Student: The target is the Asp23/Gls24 family envelope stress response protein from Gordonia.

Target sequence: MNATETGIDSADRAERIAHAVLSVLGVAGLDGGRFGEVATYLPGRRVTGVSLDDEKGEVHIVVAWPAEDDLARSLDLLATAENVRKVAQEIAGVPITVTVEDIVATGRDGTEH

Starting nanobody, numbered sequentially: QVQLVESGGGSVQAGGSLRLSCAASGRTSGILLMAWFRQAPGKERENVAVIDSRNGGTYYAESVKGRFTISRDNAKNTVYLQMNSLKPEDTAVYYCAAFVSSRGSDSPSGLKLYWGQGTQVTVSS

Folding the sequences together gives this model.
């Protein structure tokens, strides 16, 4: 079995997934989890927040600027997570589970309060 | 660690009704919301209805308002979608989704999006 070809394919997809995910509206970043456990390795670097195998994958994100109202906030998070799942699955070719690791409320506003 | 199982799908004539159920099992204490999505052949998956587990607030897609009702039974961790006045355009695979917090039911962080495997609804004219 040629594990090198399989490993290269997964690493290439993970990098493409990370790029696509970072372009989704509402995504502030990728997050490797509490202990950095979610990652895919490339020669000389790693893709944080993306993990794939032959049957499934995981994408862990940070979301920016959810609405202040609880229901609207939940709807925004759901929409963002579903958009991430969709773009990631199209590249991955396997089912993707999305985790929102954190929410950041600032950094894009730039306004002093 | 959360599993979602849909049931109640099937075939019905236009104008008819169906009731879908989604039972959540496993570590359900952190469920913040449950939702129904659907995917028609050749189309993208779309949100149909959402129910917030904390306050019972609901959301419906415009195409189903007045015809579909989402409800839940907290004791059983089960969500229902009552679908009335069904149209051929409602034909799709219906998916249950849950957004589950690892930090408890009131926390919006550490949220994992879970999906059921779907149940087919077919509405014939």
């Amino acid at each position: 079995m040629n594990a090198t070809e399989t490993g290269i394919d997964s690493a290439d997809r993970a990098e493409r997934i990370a790029h696509a995910v970072l372009s989704v509206l509402g995504v502030a970043g990728l997050d490797g989890g509490r202990f950095g456990e979610v990652a895919t390795y490339l020669p000389g670097r790693r893709v944080t927040g993306v993990s794939l195998d032959d049957e499934k994958g995981e994408v862990h994100i940070v979301v920016a600027w959810p609405a202040e109202d609880d229901l609207a906030r939940s709807l925004d998070l759901l929409a963002t997570a579903e958009n991430v799942r969709k773009v990631a699955q199209e590249i991955a070719g396997v089912p993707i589970t999305v985790t929102v690791e954190d929410i950041v409320a600032t950094g894009r506003d730039g306004t002093e309060h | 660690q959360v599993q979602l199982v849909e049931s109640g799908g099937g075939s019905v004539q236009a104008g008819g009704s169906l009731r879908l159920s989604c039972a959540a099992s496993g570590r359900t204490s952190g469920i913040l919301l449950m939702a129904w999505f659907r995917q028609a052949p050749g189309k993208e998956r779309e949100n149909v209805a959402v129910i917030d587990s904390r306050n019972g607030g609901t959301y419906y897609a415009e195409s189903v308002k007045g015809r579909f009702t989402i409800s839940r039974d907290n004791a059983k961790n089960t969500v229902y979608l009552q679908m009335n006045s069904l149209k051929p355009e409602d034909t799709a695979v219906y998916y249950c989704a849950a957004f589950v917090s690892s930090r408890g039911s009131d926390s919006p962080s550490g949220l994992k999006l879970y999906w059921g495997q779907g149940t087919q609804v077919t509405v014939s004219s």

Tutor: All structures and effects on binding here are computational predictions, not measurements.

Student: The first design changes the binder's CDR3, with F to H at position 99 and S to Q at position 107. F99 rests against target L77, A81 and V100, while S107 has no steady contact. Does the pair make association less stable?

Tutor: Yes, predicted association becomes much less stable, and no reliable pose emerges. Polar histidine may suit that hydrophobic patch poorly, but either substitution could be responsible.

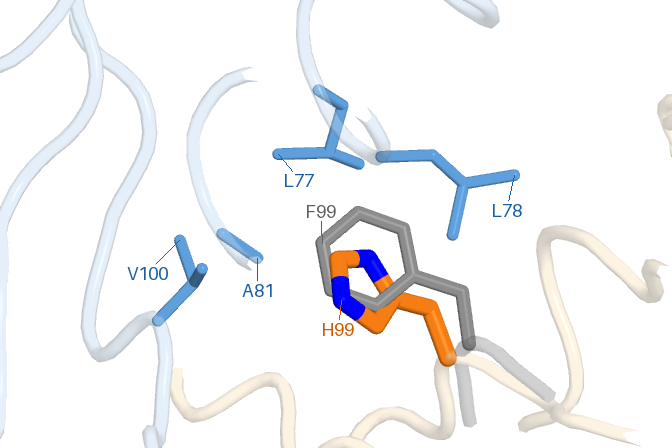
F to H at position 99 near target L77, A81 and V100, with the old side chain gray, the new one orange and target residues blue. Each close-up shows one of several predicted models, with close polar atoms joined by dashes; the description keeps to bonds found in a majority of the models.

Student: Binder P108 grazes target R73 and I103, and S109 grazes target V100, E101 and D102. Does P to R at position 108 with S to I at position 109 improve binding, or is it a liability?

Tutor: It's a major predicted liability, leaving the binder's placement uncertain. Two bulkier residues may disturb the loop's shape.

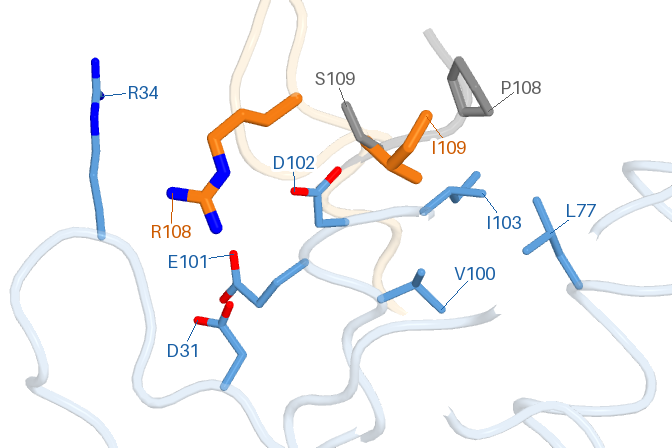
P to R at position 108 and S to I at position 109, near target V100 to I103.

Student: Take F to H at position 99 alone, again replacing the ring against target L77, A81 and V100. Is that worse at binding than the reference, our best design so far?

Tutor: Yes, it is predicted to be worse. H99 meets target L77 and L78 but misses A81 and V100. Binder F37 also loses target E82, and binder W115 loses target R85. The patch seems to prefer the larger, less polar ring.

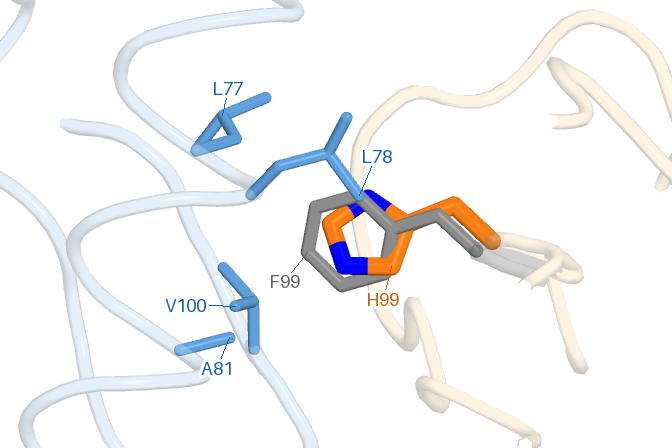
F to H at position 99, near target L77, L78, A81 and V100.

Student: Binder Y59 in CDR2 leans on target L75, and S109 skims target V100 to D102. Is Y to R at position 59 with S to R at position 109 neutral?

Tutor: No, it's predicted to be strongly detrimental, with no dependable pose. Arginine may be a poor partner for leucine, though the two effects can't be separated.

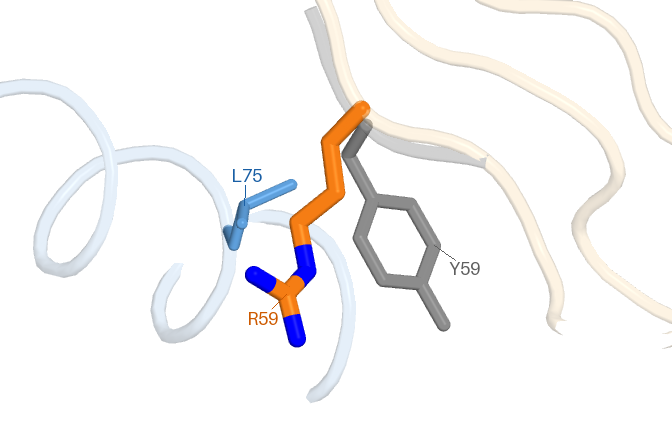
Y to R at position 59, beside target L75.

Student: Does P to D at position 108, where the binder only brushes target R73 and I103, destabilize association?

Tutor: Yes, modelled stability falls sharply, and the pose is uncertain. Proline restricts the backbone, so it may shape CDR3 despite making little contact.

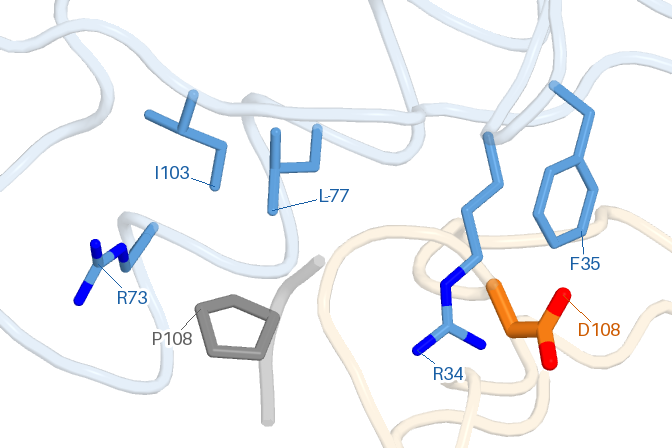
P to D at position 108, near target R34, R73 and I103.

Student: Does S to L at position 109, at the fringe of target V100 to D102, help or hurt?

Tutor: It's predicted to hurt badly, and the binder finds no convincing position. Isoleucine, arginine and leucine are all larger than serine, so space may be limited, although only leucine is tried alone.

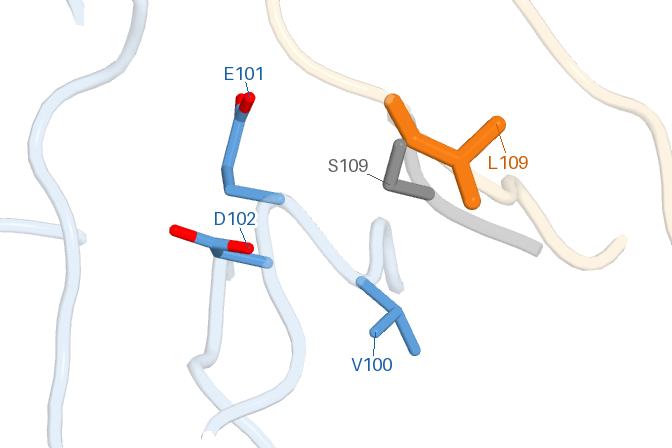
S to L at position 109, near target V100, E101 and D102.

Student: Next come F to I at position 99 and L to I at position 111. Binder F99 covers target L77, A81 and V100, and L111 forms a backbone hydrogen bond with that V100. Is this variant a poorer binder?

Tutor: Yes, far poorer in the prediction, with no trustworthy pose. Both replacements are hydrophobic, so shape probably matters too.

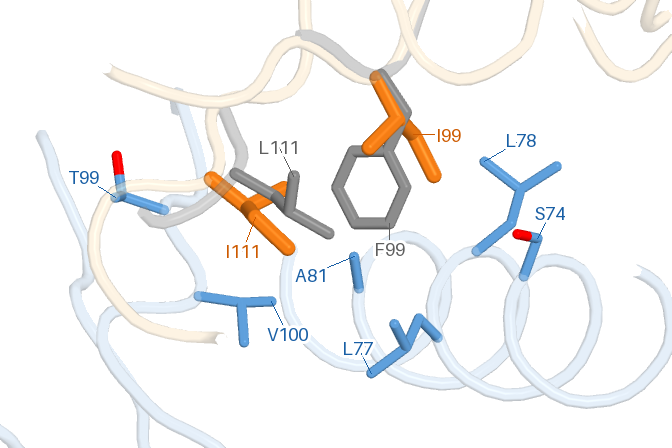
F to I at position 99 and L to I at position 111, near target L77, L78 and V100.

Student: Binder T58 in CDR2 hardly reaches target L71. Is T to M at position 58 neutral?

Tutor: No, it's highly detrimental to predicted binding, and the pose is unresolved. So faint a contact doesn't explain that.

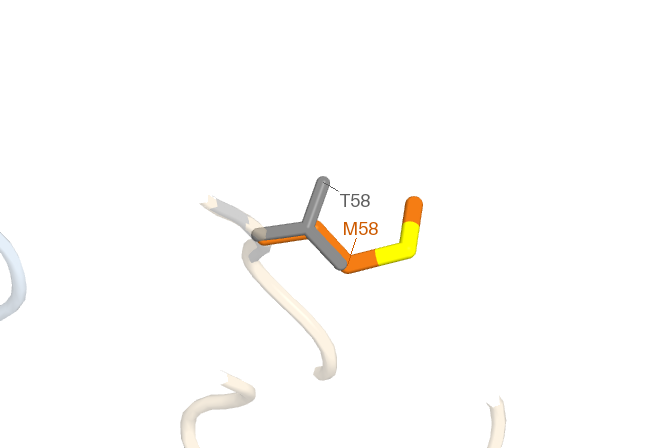
T to M at position 58, with no target residue close enough to show.

Student: Binder G57 grazes target L71, while F99 sits on the target's hydrophobic patch. Do G to L at position 57 and F to Q at position 99 make association less stable?

Tutor: Yes, much less stable by prediction, with no clear placement. Glutamine may suit the patch poorly, and glycine may allow a CDR2 turn that leucine resists.

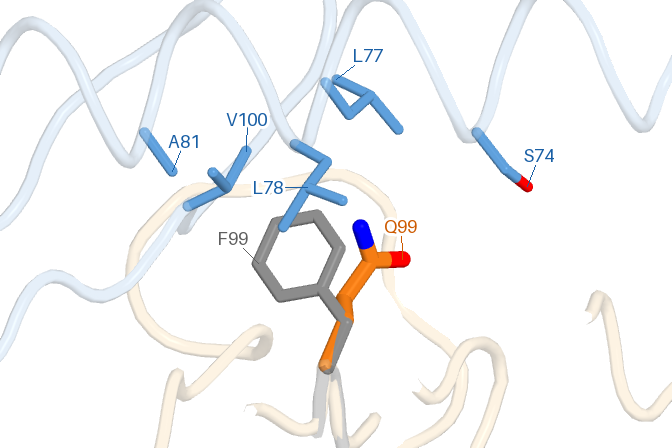
F to Q at position 99, near target L77, A81 and V100.

Student: In CDR2, R54 lightly touches target D70 and S74, and G57 target L71. Are R to F at position 54 and G to P at position 57 an improvement or a liability?

Tutor: They're a severe predicted liability, and no reliable pose results. Proline could strain the turn, or the charge near target D70 could matter.

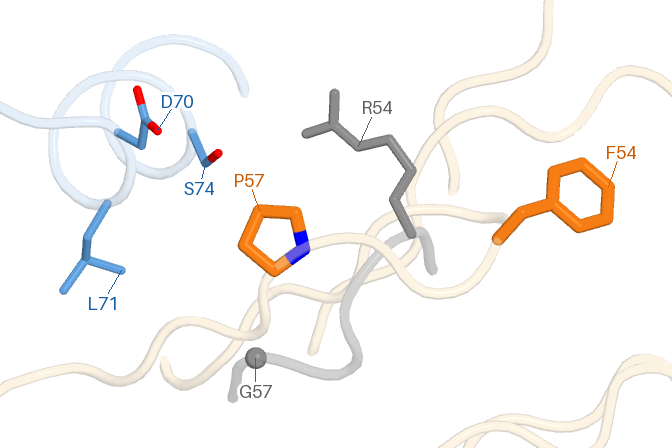
R to F at position 54 and G to P at position 57, near target D70, L71 and S74.

Student: Binder L33 in CDR1 contacts target S74 and L78. Binder L113 contacts target L78 and A81 and hydrogen-bonds to V98, backbone to backbone. Is a design with L to G at position 33 and L to I at position 113 worse?

Tutor: Yes, predicted binding is far worse, and the pose is doubtful. Glycine removes a side chain and isoleucine branches nearer the backbone, so either could loosen packing around target L78.

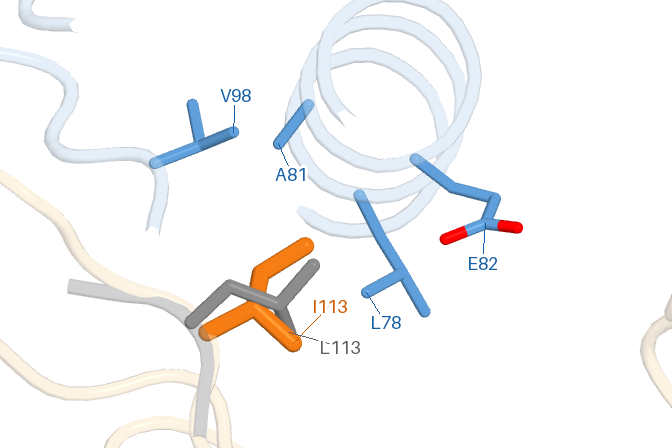
L to I at position 113, near target L78, A81 and V98.

Student: Is Y to R at position 59 with P to N at position 108 neutral? The tyrosine lies against target L75, and the proline skims target R73 and I103.

Tutor: No, the computed effect is very detrimental, with no settled pose. Every replacement of this proline accompanies a large drop, consistent with a shaping role, but the arginine may contribute.

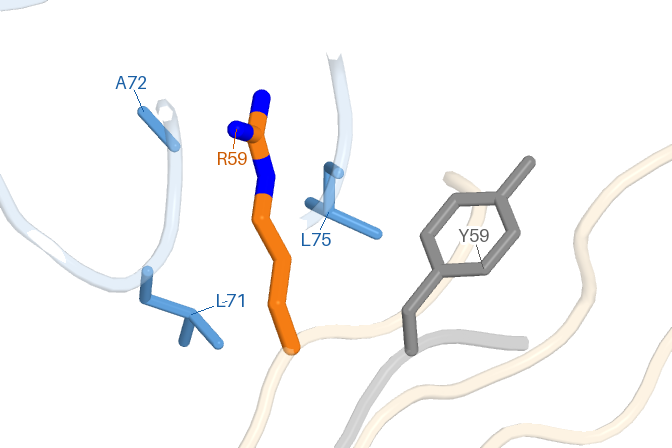
Y to R at position 59, near target L71, A72 and L75.

Student: Binder G57 brushes target L71, and L111 bonds to the backbone of target V100. Do G to K at position 57 and L to F at position 111 destabilize the complex?

Tutor: Yes, it is predicted to be far less stable, its arrangement uncertain. Added bulk at either site might be the cause.

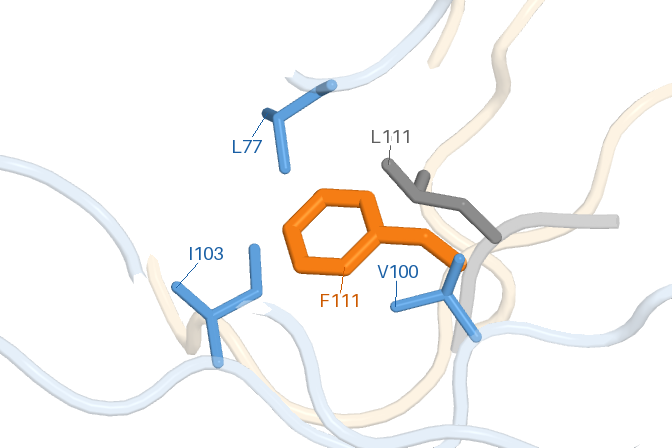
L to F at position 111, near target L77, V100 and I103.

Student: Binder G110 and L111 both form backbone hydrogen bonds with target V100. Do G to K at position 110 and L to N at position 111 help or hurt?

Tutor: They hurt predicted binding greatly, leaving no credible pose. Side chains influence which backbone shapes are comfortable, so these may upset the pairing.

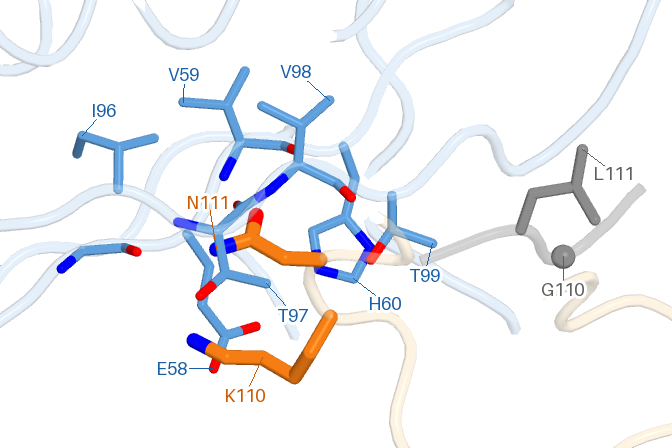
G to K at position 110 and L to N at position 111, near target T97, V98 and T99.

Student: Binder K112 rests on target T97. Is the variant with K to P at position 112 worse?

Tutor: Yes, it's expected to bind far worse, and can't be placed reliably. Proline lacks a backbone NH and fits strands poorly, so it probably disrupts the neighbors' pairing with the target.

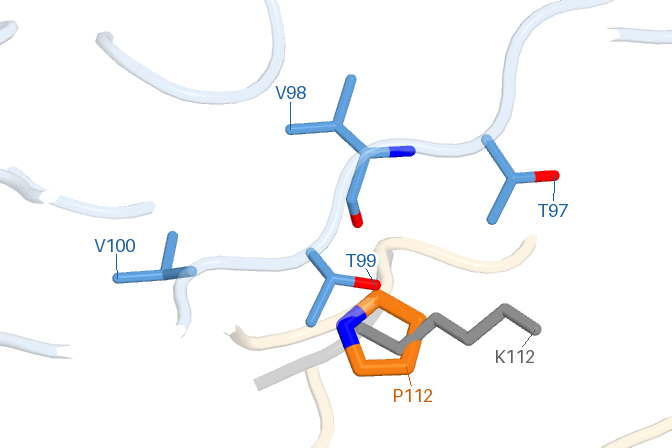
K to P at position 112, beside target T97 to V100.

Student: Binder R54 grazes target D70 and S74, and F99 covers target L77, A81 and V100. Is R to Q at position 54 with F to G at position 99 neutral?

Tutor: No, it's markedly detrimental in the prediction, with no firm pose. Removing the ring likely leaves a cavity, though the other substitution may share responsibility.

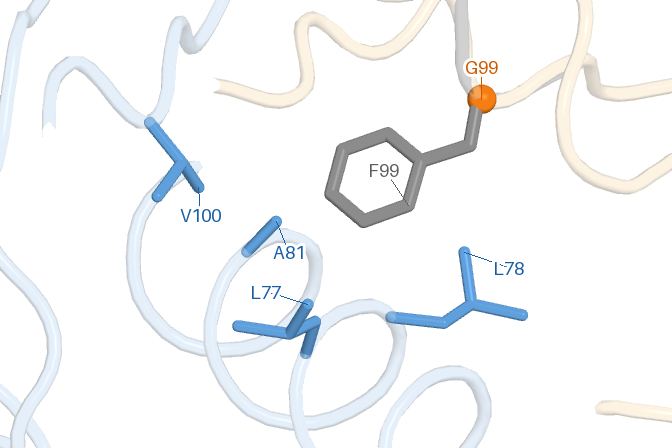
F to G at position 99, near target L77, L78, A81 and V100.

Student: Binder D52 in CDR2 only just reaches target L71 and S74. Does D to E at position 52 make association less stable?

Tutor: No, predicted association becomes more stable. E52 nestles against target D70, L71 and S74 and hydrogen-bonds to S74. The extra methylene apparently gives the same charge a better reach. This design becomes the reference.

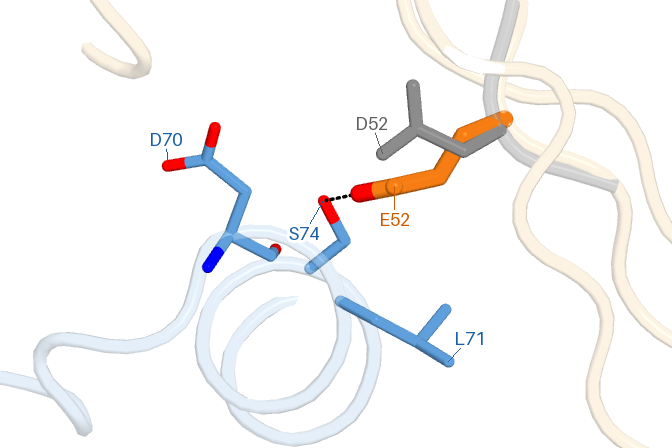
D to E at position 52, near target D70, L71 and S74.

Student: On that reference, T58 grazes target L71 and K112 rests on target T97. Do T to N at position 58 and K to S at position 112 improve binding, or are they a liability?

Tutor: They improve predicted binding. N58 still only brushes target L71, while S112 trades target T97 for a hydrogen bond to T99. Binder E52 loses its packing against target S74, and binder P108 against target I103. The new bond may help, but neither substitution is isolated. Both join E52 in the reference.

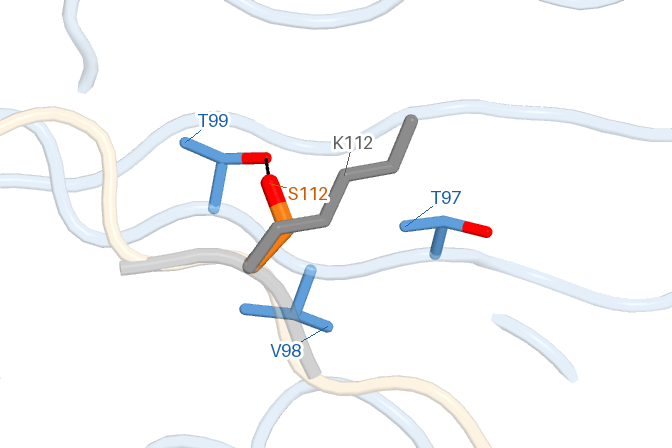
K to S at position 112, beside target T97, V98 and T99.

Student: Binder S112 now hydrogen-bonds to target T99. Is the variant with S to H at position 112 worse than the reference?

Tutor: Yes, it is predicted to be far worse. Yet H112 keeps that bond and also presses against target T99. Binder E52 and P108 regain their packing, and binder G110 adds a backbone bond to target E101. These contacts don't explain the drop, and serine stays.

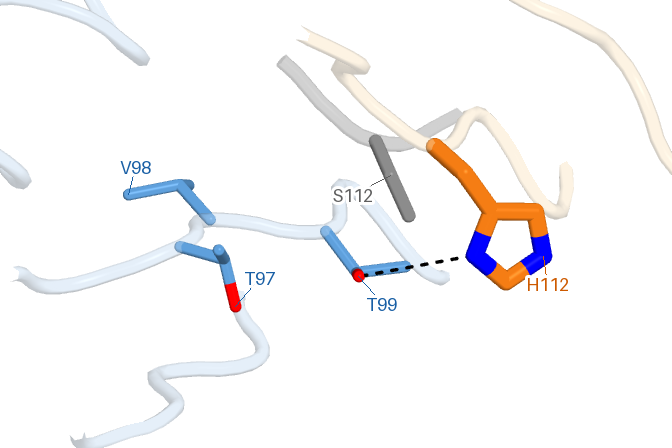
S to H at position 112, beside target T97, V98 and T99.

Student: Which design is best overall?

Tutor: The one with D to E at position 52, T to N at position 58 and K to S at position 112. Its modelled interface is confident, and its predicted binding is far better than the start's.

Final sequence: QVQLVESGGGSVQAGGSLRLSCAASGRTSGILLMAWFRQAPGKERENVAVIESRNGGNYYAESVKGRFTISRDNAKNTVYLQMNSLKPEDTAVYYCAAFVSSRGSDSPSGLSLYWGQGTQVTVSS

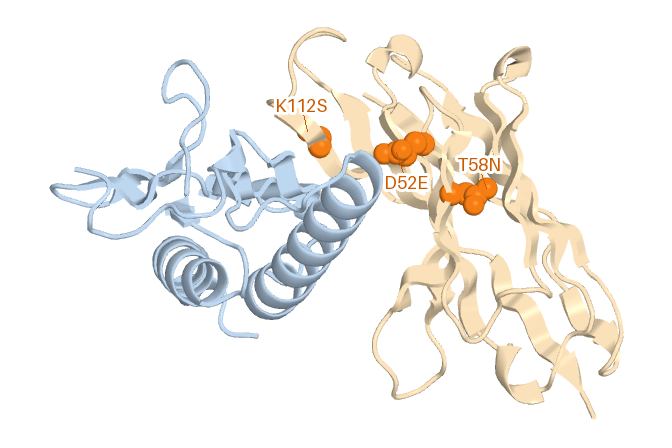
The final complex, with the target pale blue, the binder pale orange and the substituted side chains as orange spheres.

Student: What does this target want from a binder?

Tutor: The predictions favor hydrophobic cover for the target's helical face: binder F99 over L77, L78 and A81, L113 over L78 and A81, and V50 and Y59 over L75. Framework F37 and W115 extend this to target E82 and R85. They also favor backbone pairing, with binder G110 and L111 bonded to target V100, and L113 to target V98.

Around this core, the favored design has E52 reaching target S74, a small polar S112 bonding to target T99, and salt bridges from binder E44 to target K86 and binder R103 to target E101, though those bridges go untested.

The predictions argue against replacing binder F99 or P108, enlarging S109, or putting methionine at 58 or proline or histidine at 112. Changing binder G57, G110 or L111 also looks risky, although the evidence comes only from paired substitutions. A lightly touching residue can still matter, and more contacts need not mean better predicted binding.